Side-chain swaps in a minibinder against a bacterial four helix bundle protein

The target is a bacterial four helix bundle protein: MPHAFDKLEVWKRSFNLTLRIYLEFEKYPIYALREQILRSSLSIPSNIAEGAERSSNKDFIRFLHIAKGSSAELRTQLMLVEKLNNHSSKTVTEMIKELNEISSMLHGLIERLKQQL

The starting minibinder is: SDDEEKKDKEIRKLSEELEELFIKLFEVVFSDKPDKKKYKKIKKKIKKVIKEIEEVGGVDLEEFFDELVDIFTRIWKRRNGQ

Predicted starting complex, target first:
Amino acid sequence: MPHAFDKLEVWKRSFNLTLRIYLEFEKYPIYALREQILRSSLSIPSNIAEGAERSSNKDFIRFLHIAKGSSAELRTQLMLVEKLNNHSSKTVTEMIKELNEISSMLHGLIERLKQQL
Amino acid sequence: SDDEEKKDKEIRKLSEELEELFIKLFEVVFSDKPDKKKYKKIKKKIKKVIKEIEEVGGVDLEEFFDELVDIFTRIWKRRNGQ
């Protein structure tokens, strides 16, 4: 199974989302929530890259689970932003959609790697 | 305003360039055929583009993205020795 194409694609999309989130939320007024959003978003591409360097599929899976956990945290934080704004913004809704797709890609990669154990 | 729209367009263009550079960094770091000159050039360009975004947007990106650059630097050293 060609790991290079799979890990590059999910990494690329998570990096794009991280950059979009930073630019959207860098001046978000609720400091504690802003910091959590930024940290959770960066954690996704960071852990994919860390795992992709590992030679063992078990280690890679471990890092991918961390990235998937960070994606779940970020989704919750974005949903909280929607609740605090008292309506859904198109930008945040699209970010949540992309995050769901990234989480699905992480799940698929984890399952493929498990088949190789 | 027109000034804010111009800044937003410039930031968007620089952000696309930054994404492309990080994709190239990923590719060169994980390549089976290491190219140290390309690796160093991409890293230098990433830092330059980050500073350009900071100047245009009045934002501080360095701390945020330095962590990611450091991860790729560590991976490069482990795979290629320098």
């Amino acid at each position: 199974m060609p790991h290079a194409f799979d890990k590059l694609e999910v990494w690329k999309r998570s990096f794009n989302l991280t950059l979009r989130i930073y630019l959207e939320f860098e001046k978000y007024p609720i400091y504690a929530l802003r910091e959590q959003i930024l940290r959770s978003s960066l954690s996704i591409p960071s852990n994919i890259a860390e795992g992709a360097e590992r030679s063992s599929n078990k280690d890679f899976i471990r890092f991918l689970h961390i990235a998937k956990g960070s994606s779940a945290e970020l989704r919750t934080q974005l949903m909280l932003v929607e609740k605090l704004n008292n309506h859904s913004s198109k930008t945040v809704t699209e970010m949540i959609k992309e995050l769901n797709e990234i989480s699905s890609m992480l799940h698929g990669l984890i399952e493929r790697l498990k088949q190789q154990l | 305003s027109d000034d804010e729209e111009k800044k937003d367009k410039e930031i968007r263009k620089l952000s696309e360039e930054l994404e492309e550079l990080f994709i190239k960094l990923f590719e060169v770091v994980f390549s089976d055929k290491p190219d140290k000159k390309k690796y160093k050039k991409i890293k230098k360009k990433i830092k330059k583009v980050i500073k350009e975004i900071e100047e245009v947007g009045g934002v501080d990106l360095e701390e945020f993205f330095d962590e990611l650059v450091d991860i790729f630097t560590r991976i490069w050293k482990r795979r290629n020795g320098q």

All structures and effects on binding described here are computed predictions, not measurements.

Up, down or flat: how does the binder mutant L18R/I23V/F30W/L61P affect predicted binding?

Result: Down, sharply, and the binder can no longer be placed reliably. Originally, its L18 grazes target F15 and L19, I23 meets target K12, F30 meets target A52 and E53, and loop residue L61 meets target Y22. Four hydrophobic contacts are altered together, so no single swap takes the blame. The starting design remains the running best.

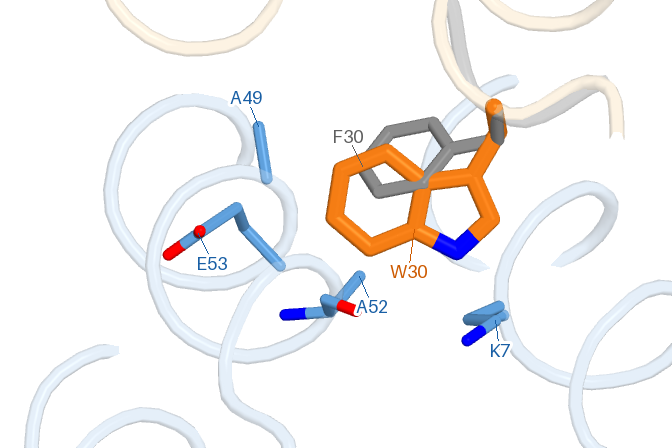
F30W, with the mutant laid onto the earlier design's pose, showing the old side chain in gray, the new in orange, and target K7, A49, A52 and E53 in blue. Throughout, dashed lines are the polar contacts of just the one model drawn; a bond that most other predictions lack is treated as absent in the text.

Following E27F, how does the binder compare with the running best?

Result: It is predicted to bind worse. This first-helix position touches target L8 as either glutamate or phenylalanine, so the ring finds no new partner. Binder L68 also gains contact with target L42, and the contacts leave the decline unexplained.

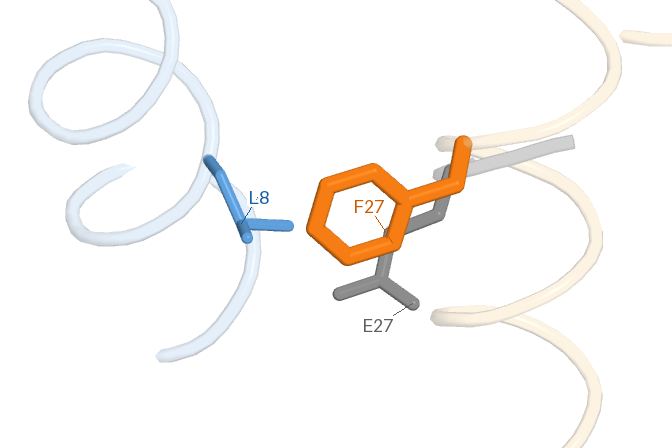
E27F beside target L8.

Is F22N/I23Y/I75M/R78M likely to strengthen binding?

Result: No, predicted binding is far weaker, with no dependable model of the complex. In the running best, binder F22 lies against target W11 and F15, I23 against target K12, and I75 against target A49 and E53, while R78 forms a salt bridge with that glutamate. Removing an aromatic contact and a charge pair could both be costly.

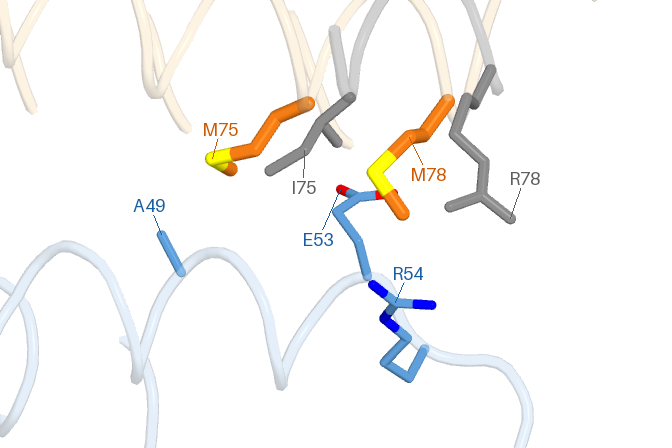
I75M/R78M near target A49, E53 and R54.

Does F26V/L68F/F72Y/R74G send predicted binding up or down, or leave it flat?

Result: Far down, and the binder's placement becomes uncertain. Before the swaps, its F26, L68 and F72 together cover target L8, W11, F15 and A49, and its R74 pairs with target E50. Reshaping this hydrophobic surface may spoil the fit, and glycine both removes the charge and tends to loosen helices.

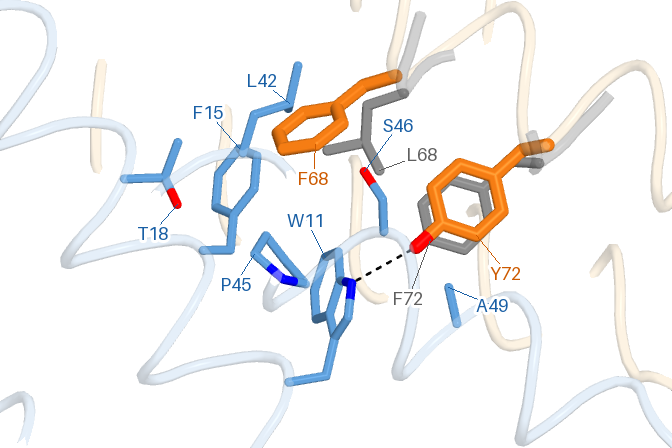
L68F/F72Y among target W11, F15, L42 and A49.

With E19L, how does binding compare with that of the running best?

Result: It is modelled as weaker. Binder E19, in the first helix, rests against target F15 and N16 and hydrogen-bonds to the latter. Leucine keeps only the F15 contact, which suggests that losing touch with N16 altogether carries a cost.

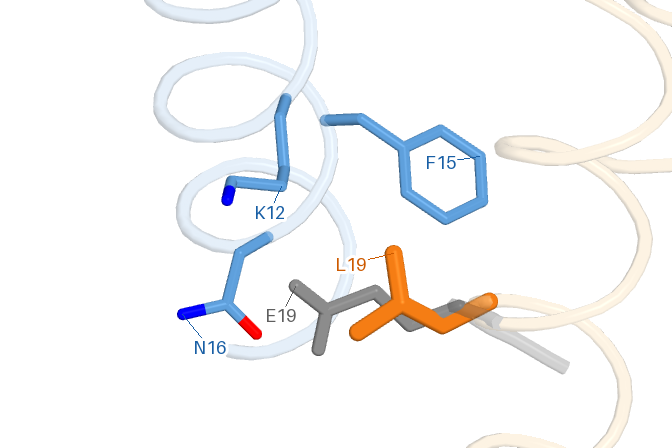
E19L beside target K12, F15 and N16.

Should L18H be expected to strengthen binding?

Result: No, it is predicted to weaken it greatly, and no reliable binding arrangement emerges. Binder L18 only brushes target F15 and L19, too little to explain so large an effect. Perhaps the more polar histidine suits this hydrophobic patch poorly, or disturbs the binder's own fold.

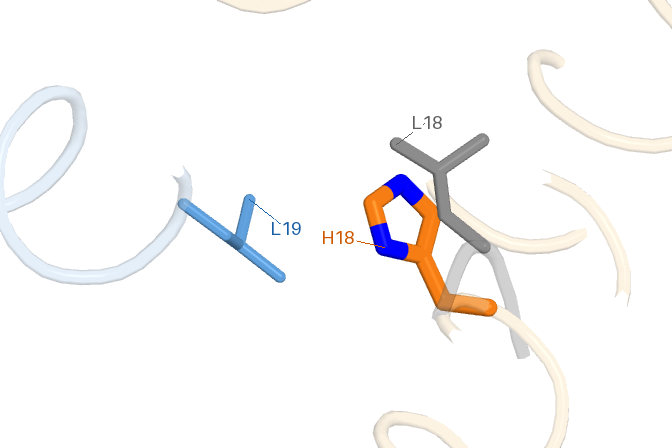
L18H beside target L19.

Up, down or flat: what does E19K/F65L/I71L/F72K do to predicted binding?

Result: Down by a wide margin, leaving the complex unresolved. In the running best, binder E19 bonds to target N16, F65 covers target F15 and L19, I71 meets target S46 and E50, and F72 meets target W11 and A49. Lysine seems a poor substitute for a ring on a nonpolar surface, though its effect is not isolated.

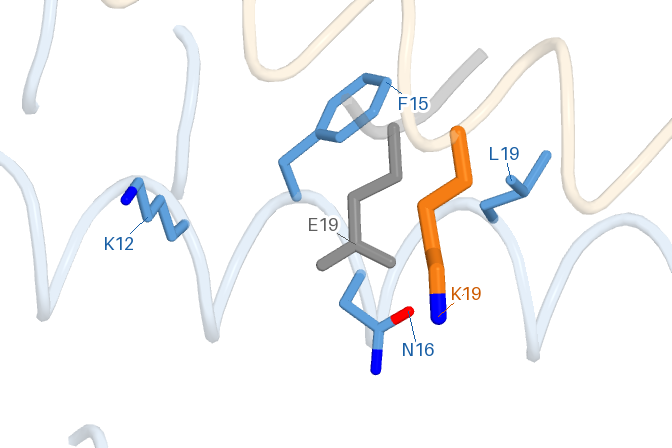
E19K near target K12, F15, N16 and L19.

Following D60K, how does the binder compare with the running best?

Result: It is predicted to bind better and becomes the running best. In the binder's loop, D60 makes a backbone hydrogen bond with target Y22, whereas K60 merely skims target E26. Binder E19 also loses its packing against target N16, and binder F64 against target L38. Since contacts mostly thin out, the benefit may be electrostatic: a positive charge replaces a negative one near the target's acidic E26.

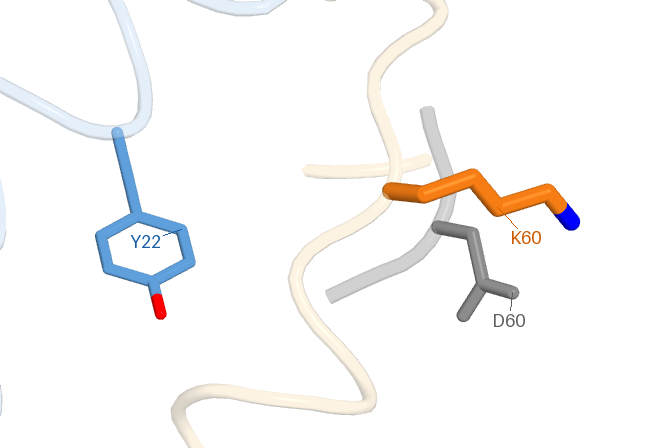
D60K beside target Y22.

Is I75F likely to strengthen binding?

Result: No, computed binding is much weaker. In the third helix, isoleucine touches target A49 and E53, and phenylalanine adds target E50. Binder K60 gains a backbone hydrogen bond with target Y22, but binder R78 stops nestling against target E53 and sits farther from target R54. The ring may be too bulky here, despite touching more of the target.

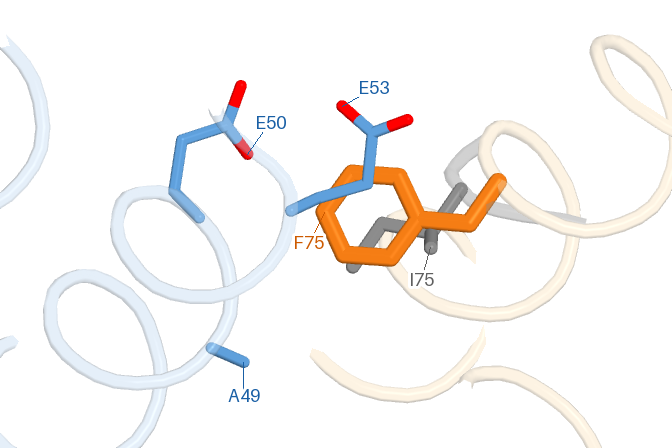
I75F against target A49, E50 and E53.

Is predicted binding up, down or flat for F64L/L68A/R78M/R79Y?

Result: Down steeply, with no trustworthy placement. These swaps all lie in the third helix, where F64 spans target F15, T18, Y22 and L42, L68 meets target F15, R78 pairs with target E53, and R79 grazes that glutamate. Lost hydrophobic bulk and a lost salt bridge are plausible causes that this mutant cannot separate.

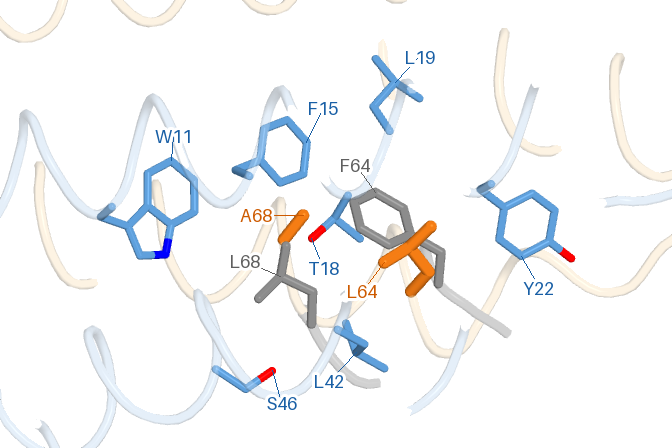
F64L/L68A among target F15, T18, Y22 and L42.

How does the F26W mutant compare with the running best?

Result: It binds better in the prediction, and the swap is carried forward with D60K. Phenylalanine at this first-helix position touches target L8 and W11. Tryptophan keeps both and reaches target K7, A49 and A52, while binder F72 gives up its contact with A49. The larger ring probably helps by bridging two target helices.

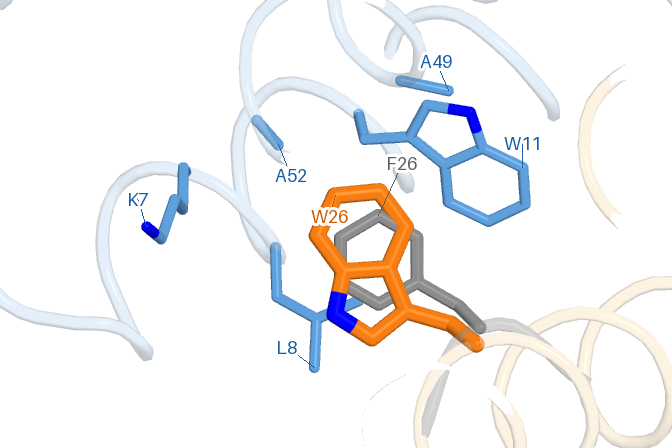
F26W among target K7, L8, W11, A49 and A52.

Is S15K/F22M/F72L/I75V likely to tighten binding?

Result: No, a large loss is predicted. Binder K15 leans more firmly on target L19 and L23 than serine does, and the other new residues keep their partners: target W11 and F15 for M22, W11 for L72, and E53 for V75. However, binder E19 and F65 both lose target F15, and binder I11 loses target L23. Three smaller side chains may loosen the hydrophobic centre more than E19 can offset through a new salt bridge to target K12 and closer contact with target N16.

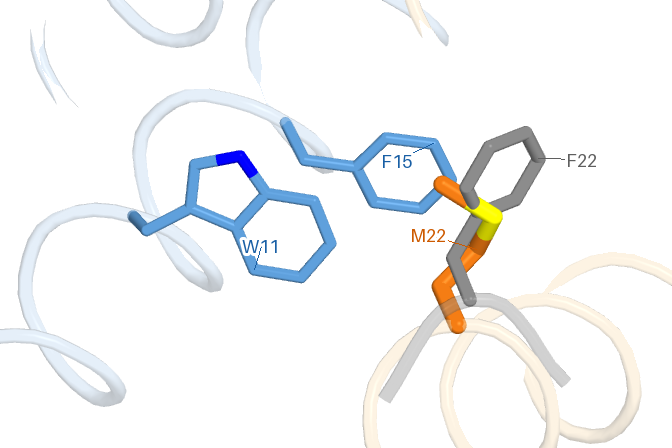
F22M against target W11 and F15.

Up, down or flat: how does E20D/I23V/F64D/D70N affect predicted binding?

Result: Up, and all four swaps join the running best. Binder positions 20 and 70 make no lasting target contact, and V23 still meets target K12. D64 gives up the ring's contacts with target F15, T18 and L19, stays against Y22 and L42, and hydrogen-bonds to Y22. Binder F65 now reaches that tyrosine, F72 regains target A49, and E67 trades target L42 for a salt bridge with target R39. Polar pairing may suit this edge of the site, but no swap can be credited alone.

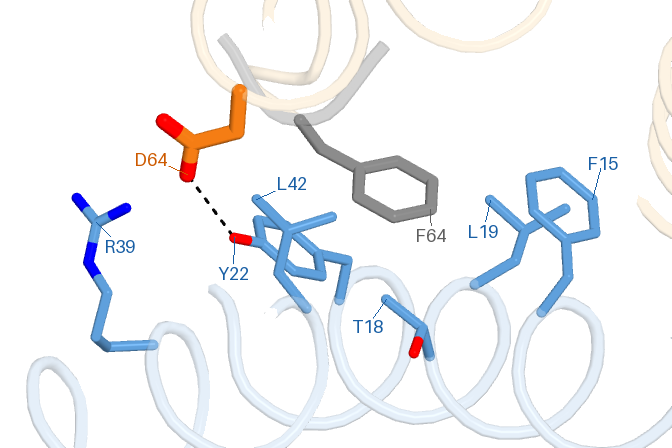
F64D among target F15, T18, L19, Y22, R39 and L42.

Following K40E, how does the binder compare with the running best?

Result: It is predicted to bind comparably, and the swap is not kept. Position 40, in the second helix, has no stable target contact with either charge. A backbone hydrogen bond appears between binder G58 and target K27, without evident benefit.

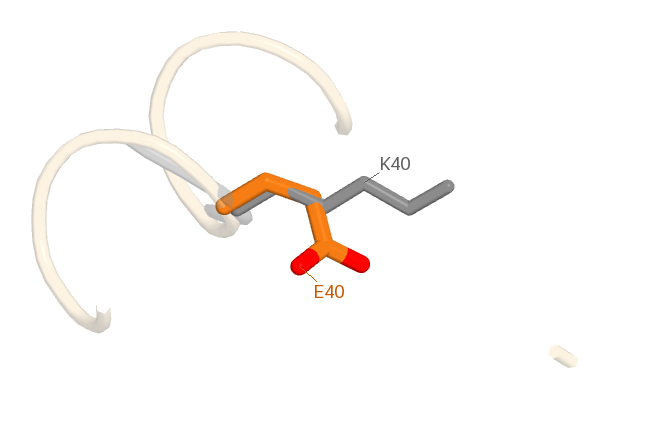
K40E, with no target residue close enough to draw.

Is E19V/P34A/I71L/F72L likely to strengthen binding?

Result: No, it is predicted to be about neutral, so the running best stands. Binder V19 loses the hydrogen bond to target N16 but, unlike the earlier leucine, touches N16 and K12 as well as F15. Loop position 34 stays off the interface. Binder L71 keeps only target S46, L72 keeps only target W11, and R74 loses its salt bridge. New contacts from binder E27 to target L8 and binder I75 to target A49 may compensate.

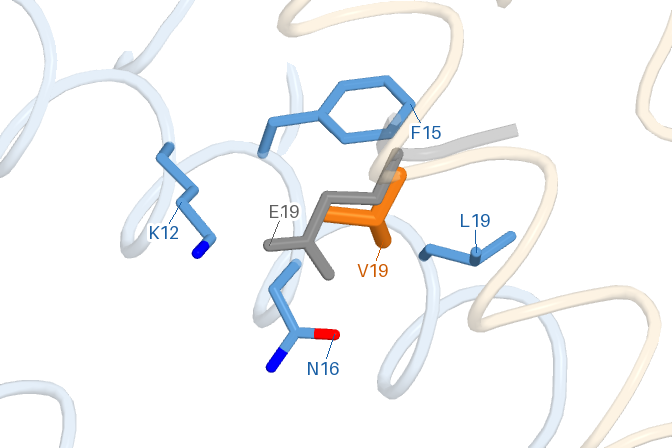
E19V near target K12, F15, N16 and L19.

Up, down or flat: where does E67D take predicted binding?

Result: Flat, and glutamate stays. The shorter aspartate in the third helix loses the salt bridge to target R39, while binder G58 gains a backbone bond to target K27. The salt bridge appears dispensable, as charge pairs exposed to water often are.

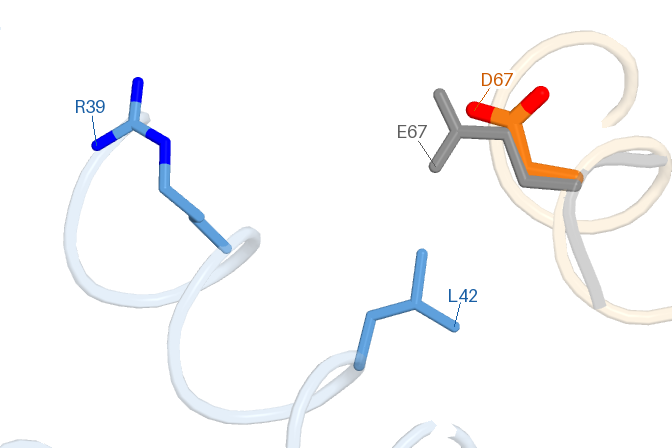
E67D near target R39 and L42.

With W76F, how does the binder fare against the running best?

Result: Its computed binding is similar, and the swap is set aside. Neither ring at this third-helix position touches the target consistently, which probably explains the indifference. The bond between binder G58 and target K27 appears again.

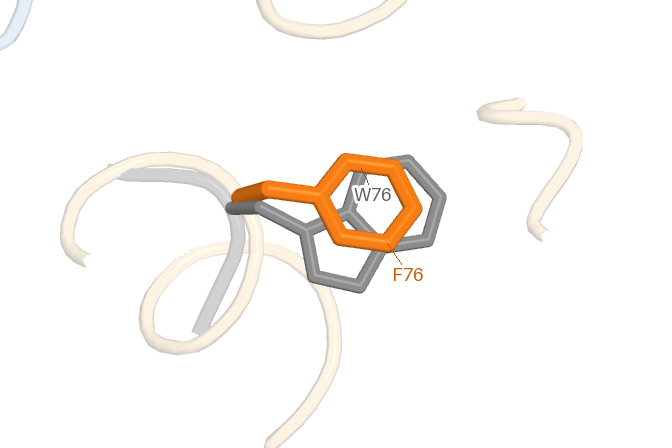
W76F, with no target residue near enough to show.

Is L18E likely to strengthen binding?

Result: No, it is predicted to weaken it. Binder L18 now sits against target F15 and L19, and glutamate retains only F15. Binder G58 again bonds to target K27, but this is no rescue. Together with L18H, the mutant suggests that this patch needs a nonpolar partner.

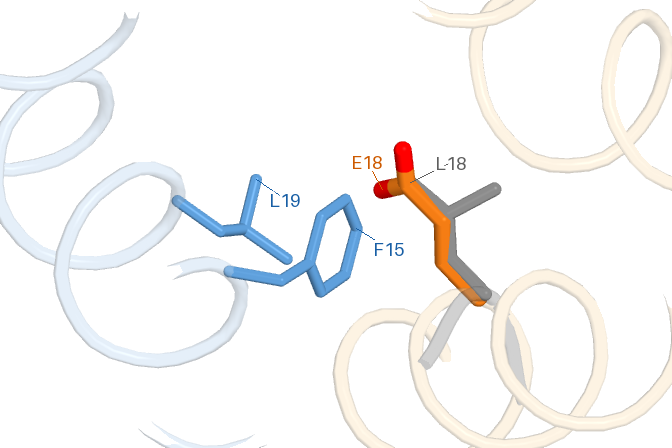
L18E beside target F15 and L19.

Up, down or flat: how does I71L alone affect predicted binding?

Result: Flat, so isoleucine stays. Leucine keeps target S46 but loses target A49 and E50. The salt bridge to E50 passes from binder R74 to binder R78, which may cushion the change.

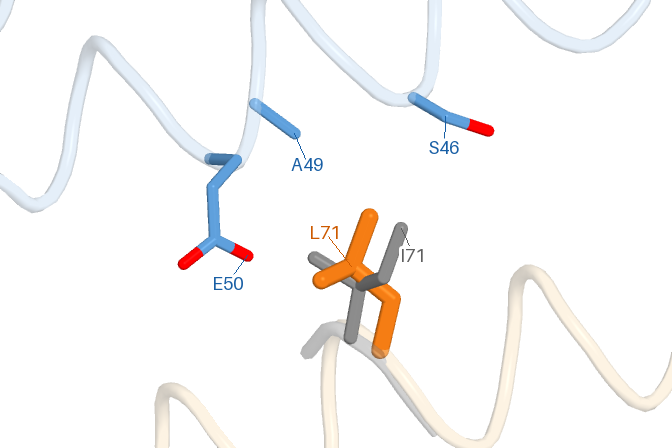
I71L beside target S46, A49 and E50.

The best design overall carries E20D/I23V/F26W/D60K/F64D/D70N. It has a confidently modelled interface and is predicted to bind far better than the start: SDDEEKKDKEIRKLSEELEDLFVKLWEVVFSDKPDKKKYKKIKKKIKKVIKEIEEVGGVKLEEDFDELVNIFTRIWKRRNGQ

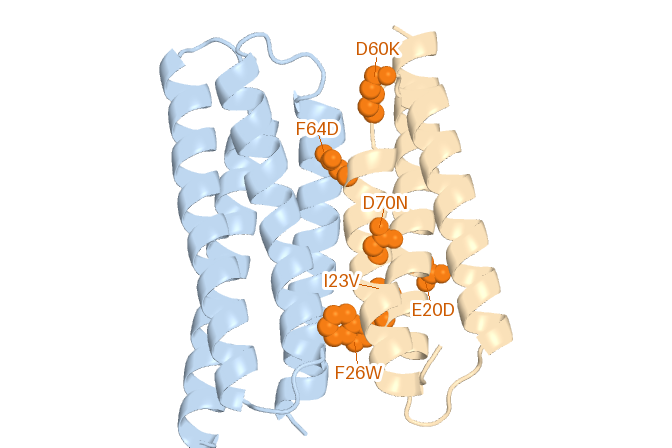
The whole final complex, with the target pale blue, the binder pale orange, and side chains that differ from the start as orange spheres.

The predictions favor a hydrophobic centre over target W11, F15 and L19, supplied by binder L18, F22, F65, L68 and F72. The evidence is most direct for L18, since the others change only in combination, and leucine at 72 is tolerated in one such mutant. Tryptophan is favored at binder position 26, where it spans two target helices, and lysine over aspartate at 60, near target E26.

Around that centre, the predictions favor a side chain at binder position 19 that stays in touch with target N16 and, at least alongside its companion swaps, an aspartate at 64 that bonds to target Y22. Binder R74 and R78 complement target E50 and E53, although the individual salt bridges from binder positions 67 and 74 seem expendable. The changes to avoid in the binder are polar or charged residues at 18, leucine at 19, phenylalanine at 27 or 75, and shrinking several central hydrophobic side chains at once.